The starting design is a 94-residue minibinder that lays two helices and their connecting loop against a PIN domain-containing protein from Bacteroides caecimuris. Every structure and binding change here comes from a computer model's assessment of predicted interfaces, not from measurement.

Target: MATLSKASVYTVAPTDSFFFDTNIWMLLFAPIANVNYHRQNIYGTLLSNIQNSNAKIKINSLVVSEFINAYLKLSFKLWQDASGNYSTEYKKDFKGTEEYLEAVEEAKDNIKVILGITQKITDGFISVNLDKIISDIIDRDFNDAYYIEMCKINKLKLVTDDSDLLSSTDDIEIITERKL

Starting design: DDEDDEDDEEFEKLIEEVKQVLQRFAYLLIAIGSKAGIDPVEQLRKHVKAVKRMVKYFSGDEEQREKLFEVMDKVLEELLKKIEEHEKKKKKKK

Folding the sequences together gives this model.
């Protein structure tokens, strides 16, 4: 069973190692799309407390890939909304536009900042229980199942605002402001 | 005229939400500061530019968009002053 700790009152220990789910990075760094200032303030304060300590935040390639894709997808959606033309396609119509190029530069800038405050780790492909990850995709996204297994083997505290992850039966610590 | 009042209230709510997002991001940059090896002034300016790009599709007409951008520029200057004040306090502590 996962151990749940409330993000707003979590006391950071200097020996803590955290893993932030991609949606937390989007909440903190993607502009306007996450106009939930209450949640931004809670997780931003947690990040500040971590930075004022010796605790670490780990990041892997899957999170970087997801952040970039989510940022560009958000920009594509907003670009479609502006024109009202929802028959447009990401590859055919959006890529190469000025809006796309600006979104790419923004995503690169945000990733640079994120990498500056985290420690890279491998995704541990040869070490994670891949059979379990694959069997779990009926109930949860592949990457979510992957992040749980990574946190288990690396003894990382998973920070997330995704209610689907809160029902995990795995023996990990989850830090969230979501209620069960 | 209830529609006009509601449109004004919605736009004022959008302005307030954008102010809060920018302010929170500035405080985040102060918190992660020199540990990340980033320039918080540069990053705040980049963030404001990104918000302007994304918000231009949410505003109603050109007049509302221009007012929102003016507010964002004023907030940016206020926040840059706060970042500079924090950097001065940090230097004095050293």

The binder's first helix runs past target Phe29, Tyr37 and Leu47, and its loop reaches Gln51 and Val113. Its second helix covers target Pro31 and Leu78 and faces the acidic Glu99, Glu106 and Asp109. Mutations are always in the binder, and each mutant is compared with the template, the best design so far.

In the first helix, Arg24 rests on target Gln40, and Ile32 on target Gln51 and Ile117. Is Arg24Lys/Ile32Leu a stronger or weaker binder?

Prediction: Neither; about equal, so the template stays. Lys24 hydrogen-bonds to target Asn41 and lies against Gly44 and Thr45, while Leu32 meets Val113, Gly116 and Ile117. These conservative swaps seem to trade comparable contacts.

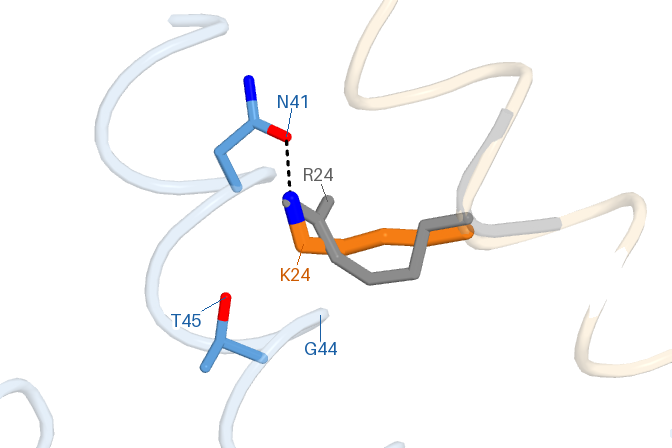
Arg24Lys by target Asn41, Gly44 and Thr45, with the old side chain in gray, the new in orange and target residues in blue. Here and below, any dashes link polar atoms that lie close in one sampled model; the description keeps to bonds found in a majority of the models.

Leu29, in the same helix, has no lasting contact with the target. Is there any binding benefit from Leu29Ala?

Prediction: None. It is a liability and is dropped. Ala29 makes no contact either, so the interface offers little explanation. Leucine may support the binder's own fold.

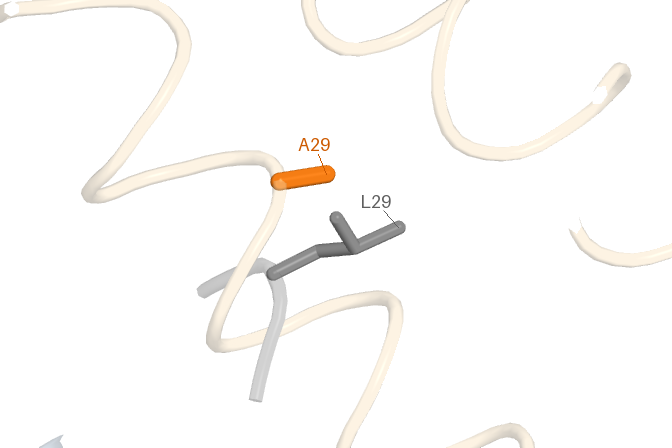
Leu29Ala, with no target residue close enough to show.

Loop residue Lys35 hydrogen-bonds to the backbone of target Gln51, and Lys46, in the second helix, forms a salt bridge with target Asp109. Would Lys35Glu/Lys46Ala bind less well than the template?

Prediction: Yes, less well, and it is set aside. Neither replacement engages the target. Losing these polar links probably hurts, though their costs cannot be separated.

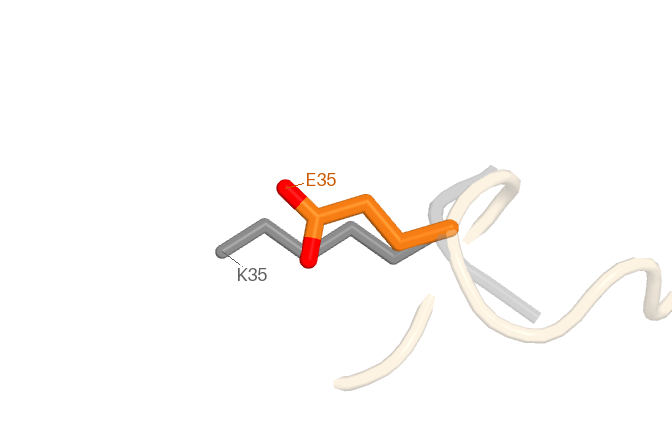
Lys35Glu, with no target residue near enough to draw.

Val18, in the first helix, has no steady target partner, loop residue Ile38 touches target Val113, and Lys46 pairs with target Asp109. Does Val18Phe/Ile38Leu/Lys46Arg at least match the template?

Prediction: No, it falls short and is discarded. Phe18 reaches target Tyr37, Leu38 adds Lys112, and Arg46 keeps the salt bridge. Binder Met54, however, loses target Pro31, so the new shapes may disturb the fit elsewhere.

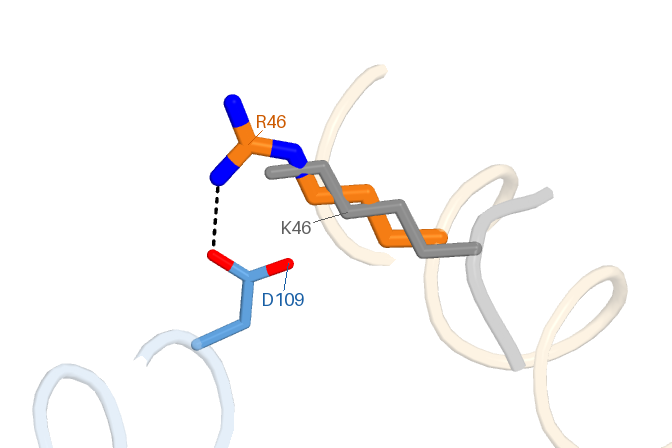
Lys46Arg beside target Asp109.

Arg24 touches target Gln40. In the second helix, Arg53 forms salt bridges with target Glu99 and Glu106 and a hydrogen bond with Ser75, while Met54 nestles against Pro31, Tyr71, Leu74 and Leu78. Stronger or weaker for Arg24Tyr/Arg53Ile/Met54Arg?

Prediction: Weaker, leaving the template unchanged. Tyr24 adds target Gly44, but Ile53 only grazes Glu106, and Arg54 lies against target Ile32 and Leu78. Removing a charge from the acidic patch and putting one in the hydrophobic patch are both plausible costs.

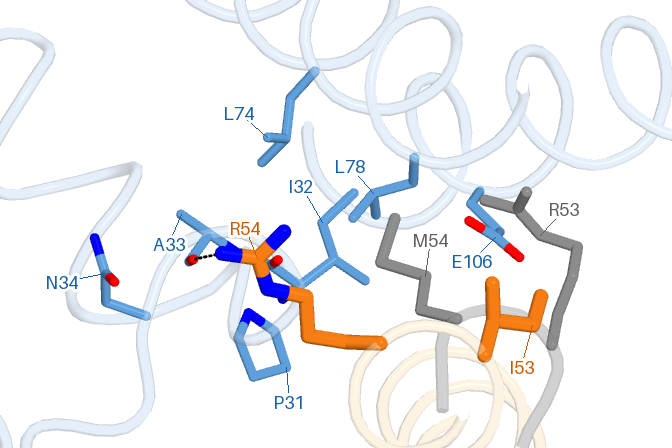
Met54Arg and Arg53Ile near target Ile32, Leu78 and Glu106.

Loop residue Ala36 brushes target Gly116 and Ile117, His47 in the second helix sits on target Pro31, and Arg53 bridges to the glutamates. Does binding gain from Ala36Gln/His47Tyr/Arg53Asp?

Prediction: No, it suffers, and the mutant is dropped. Gln36 touches target Gly116, while Tyr47 only skims the surface. Asp53 sits near target Glu102 and Glu106, and repulsion between like charges may explain why the binder shifts position.

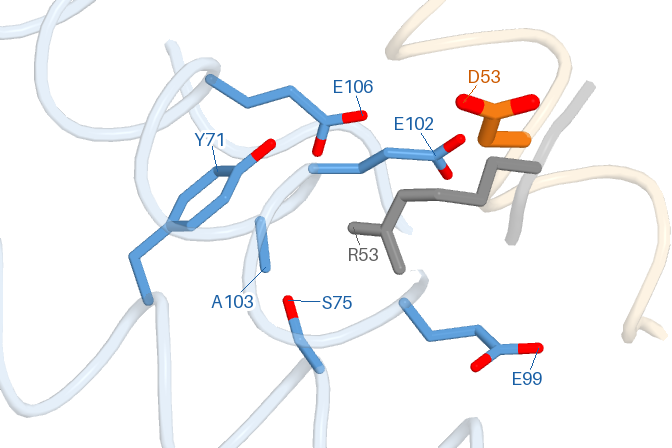
Arg53Asp facing target Glu99, Glu102 and Glu106.

Arg24 lies on target Gln40, and Ala36 just reaches target Gly116 and Ile117. Would Arg24Gln/Ala36Leu bind less well than the template?

Prediction: Yes, so it is not kept. Gln24 hydrogen-bonds to target Asn41, and Leu36 settles onto Gly116 and Ile117. These reasonable-looking contacts do not explain the decline.

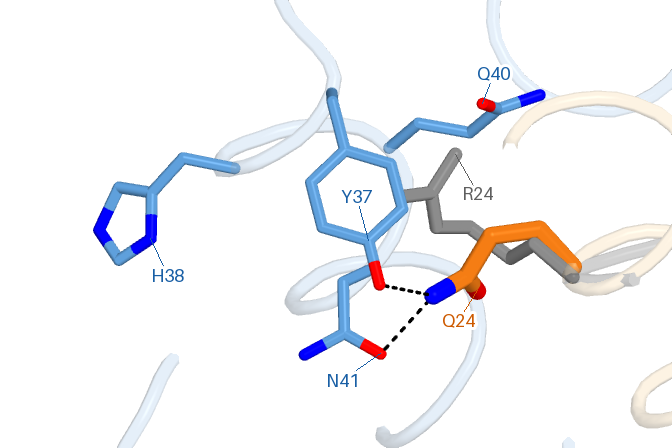
Arg24Gln near target Gln40 and Asn41.

Late in the second helix, Tyr57 touches target Ala82 and hydrogen-bonds to Glu99, while Phe58 rests on target Leu78. Is Tyr57Gln/Phe58Gly at least as good as the template?

Prediction: Yes, it roughly matches the template, which stays. Both positions lose their contacts, and binder Arg53 lets go of target Glu99. This edge of the interface appears to contribute little.

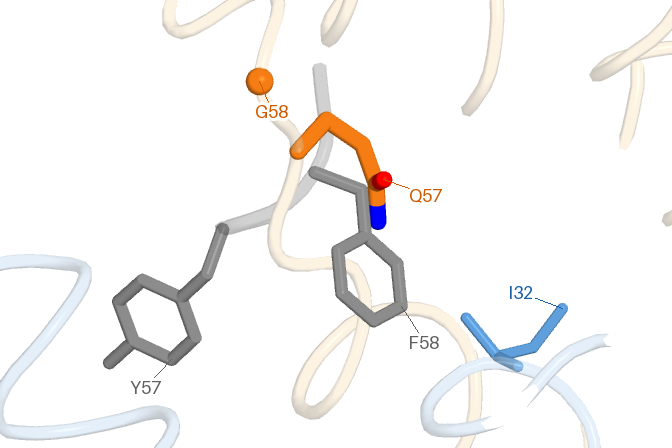
Tyr57Gln and Phe58Gly, with target Ile32 shown.

Ala36 sits at the fringe of target Gly116 and Ile117. Which word fits the binding of Ala36Glu, stronger or weaker?

Prediction: Stronger, and it becomes the template. Glu36 has no steady target contact, but binder Ile38 gains Gly116, and Lys35 now bonds to the side chain of target Gln51 instead of its backbone. The benefit may be indirect, through how the loop sits.

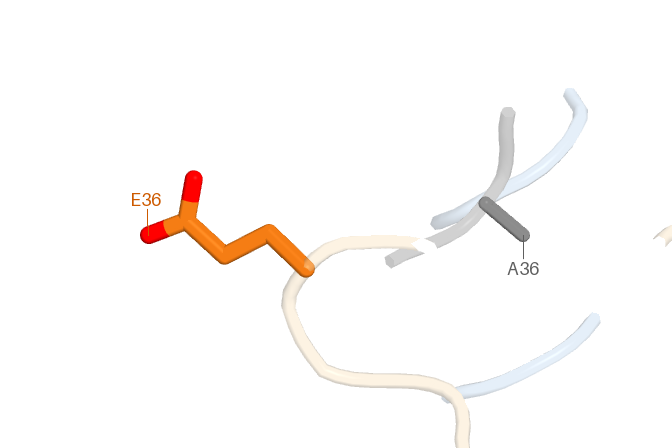
Ala36Glu, with no target residue within drawing range.

In this template, Phe25 in the first helix meets target Phe29, Arg53 holds the acidic patch, and Phe58 touches target Ala33 and Leu78. Any benefit from Phe25Leu/Arg53Gln/Phe58Met?

Prediction: None. It is a large liability and is rejected. Leu25 keeps target Phe29 and Met58 finds Val35, but Gln53 engages nothing and the binder shifts. The missing arginine is a likely cause, though it is not tested alone.

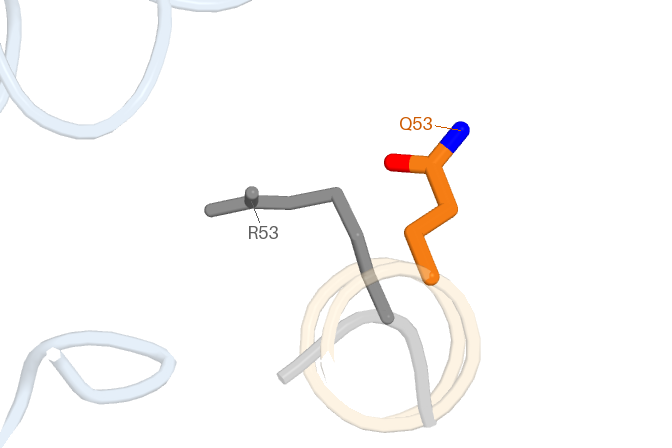
Arg53Gln, with no target residue close enough to appear.

Along the first helix, Gln20 lies against target Tyr37, and Arg24 now against target Asn41. Would Gln20His/Arg24His bind less well than the template?

Prediction: No, it would bind better, and both mutations are carried forward. His20 keeps target Tyr37. His24 fits against target Leu28 and Gln40 and hydrogen-bonds to that leucine's backbone. Compact rings able to both pack and hydrogen-bond may suit this partly polar surface.

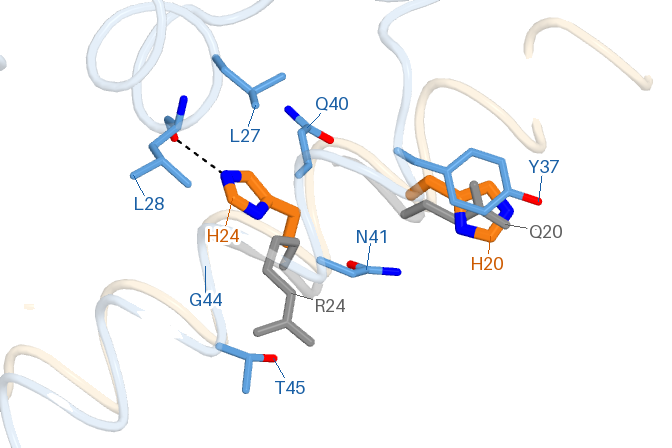
Arg24His and Gln20His by target Leu28, Tyr37 and Gln40.

Met54 now touches target Pro31, Tyr71 and Leu78. Does Met54Phe reach the standard set by the template?

Prediction: Yes, it is about level, so the template stays. Phe54 keeps those partners and adds target Leu74. The patch seems to accept either hydrophobic side chain.

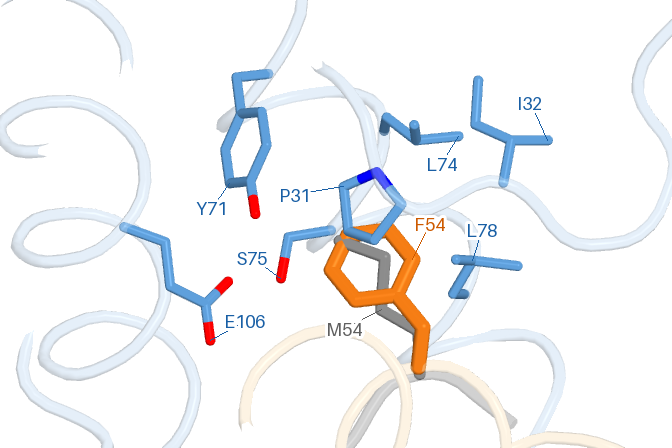
Met54Phe among target Pro31, Tyr71, Leu74 and Leu78.

Lys46 pairs with target Asp109, and Tyr57 rests on target Ala82. Is Lys46Asp/Tyr57Arg stronger or weaker?

Prediction: Far weaker, and it is discarded. Arg57 gains a salt bridge to target Asp81, but Asp46 puts a negative charge beside Asp109, and binder Arg53 loses its bond to Ser75. Turning attraction into repulsion at position 46 is the likeliest cause.

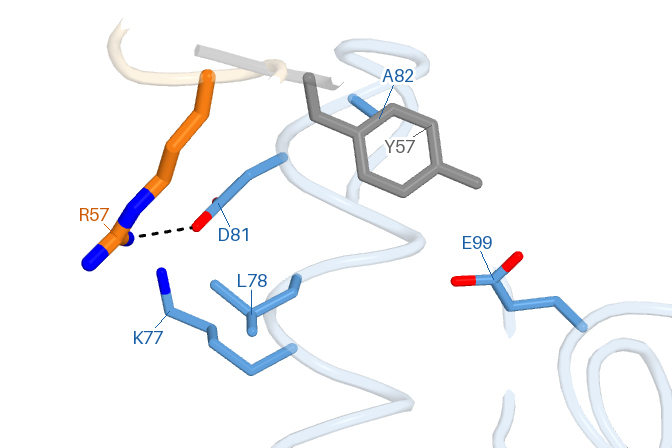
Tyr57Arg near target Leu78 and Asp81.

Early in the first helix, Glu17 touches target Asn34, and Val21 grazes target Ile32 and Ala33. Does Glu17Lys/Val21Phe bring any binding benefit?

Prediction: No benefit and no harm, so the template stays. Lys17 only brushes target Ala33, while Phe21 reaches Ala30, Pro31 and Gln40. Binder Ala50 loses Pro31, so gains and losses may cancel.

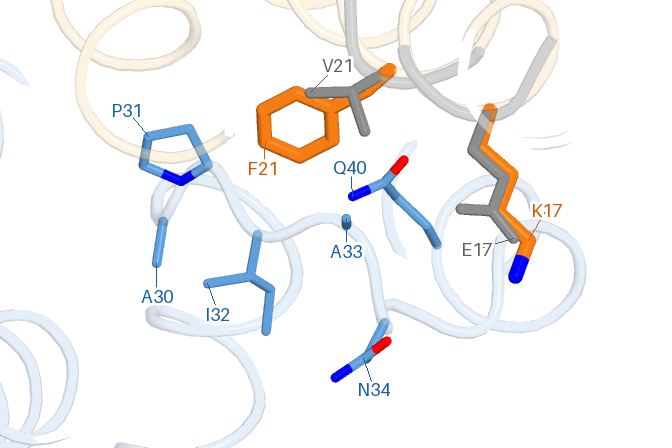
Val21Phe and Glu17Lys near target Ala30, Pro31, Ala33 and Gln40.

His47 touches target Pro31, Met54 lies on Pro31, Tyr71 and Leu78, and Phe58 also meets Leu78. Would His47Trp/Met54Phe/Phe58Ala bind less well than the template?

Prediction: No, it would bind better, and it becomes the template. Trp47 lies against target Phe29, Phe54 adds target Ile32 and Leu74, and Ala58 makes no contact. Since Met54Phe alone changes little, the gain probably involves the tryptophan, the space freed at position 58, or the combination.

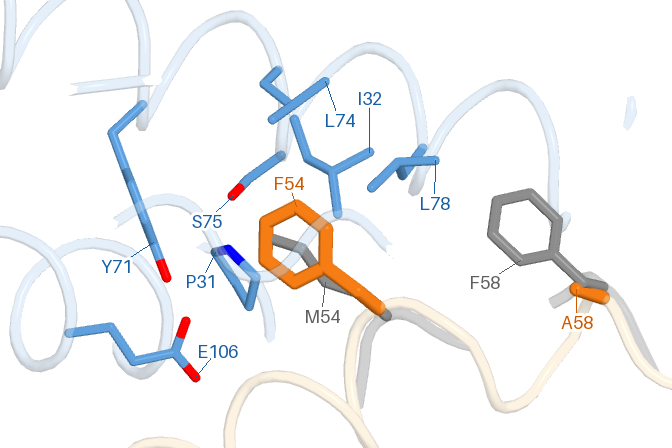
Met54Phe and Phe58Ala near target Pro31, Ile32, Tyr71, Leu74 and Leu78.

This mutant is the best overall, carrying Gln20His/Arg24His/Ala36Glu/His47Trp/Met54Phe/Phe58Ala. It is predicted to bind far better than the starting design, with a confidently modelled interface.

Final design: DDEDDEDDEEFEKLIEEVKHVLQHFAYLLIAIGSKEGIDPVEQLRKWVKAVKRFVKYASGDEEQREKLFEVMDKVLEELLKKIEEHEKKKKKKK

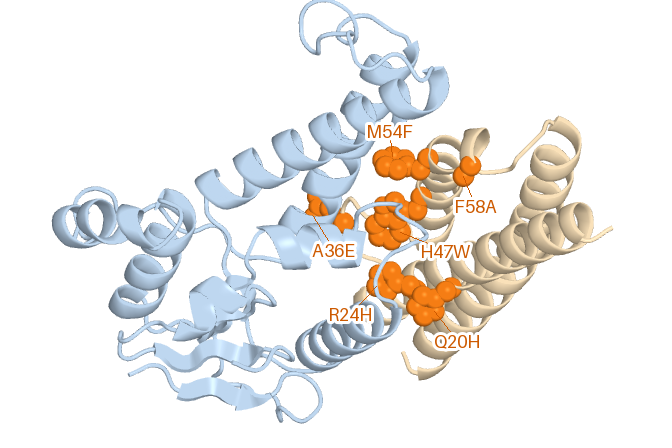
The final complex, with the target in pale blue, the binder in pale orange and the mutated side chains as orange spheres.

For this target, the predictions favor a hydrophobic center with positive charges alongside. Binder position 54 suits methionine or phenylalanine against target Pro31, Tyr71 and Leu78. In the best design, Phe25 and Trp47 meet target Phe29, while binder Leu28, Ile32 and Ile38 cover target Leu47, Ile117 and Val113. Binder Arg53 and Lys46 face the target's glutamates and Asp109. Every mutant replacing either fares worse, though always with other mutations present.

The predictions also favor histidines at binder positions 20 and 24, tested as a pair, and glutamate at 36, while the aromatic rings at 57 and 58 appear dispensable. They argue against acidic residues at 46 or 53, a charge at 54, and trimming Leu29 to alanine, even though that leucine has no steady contact with the target.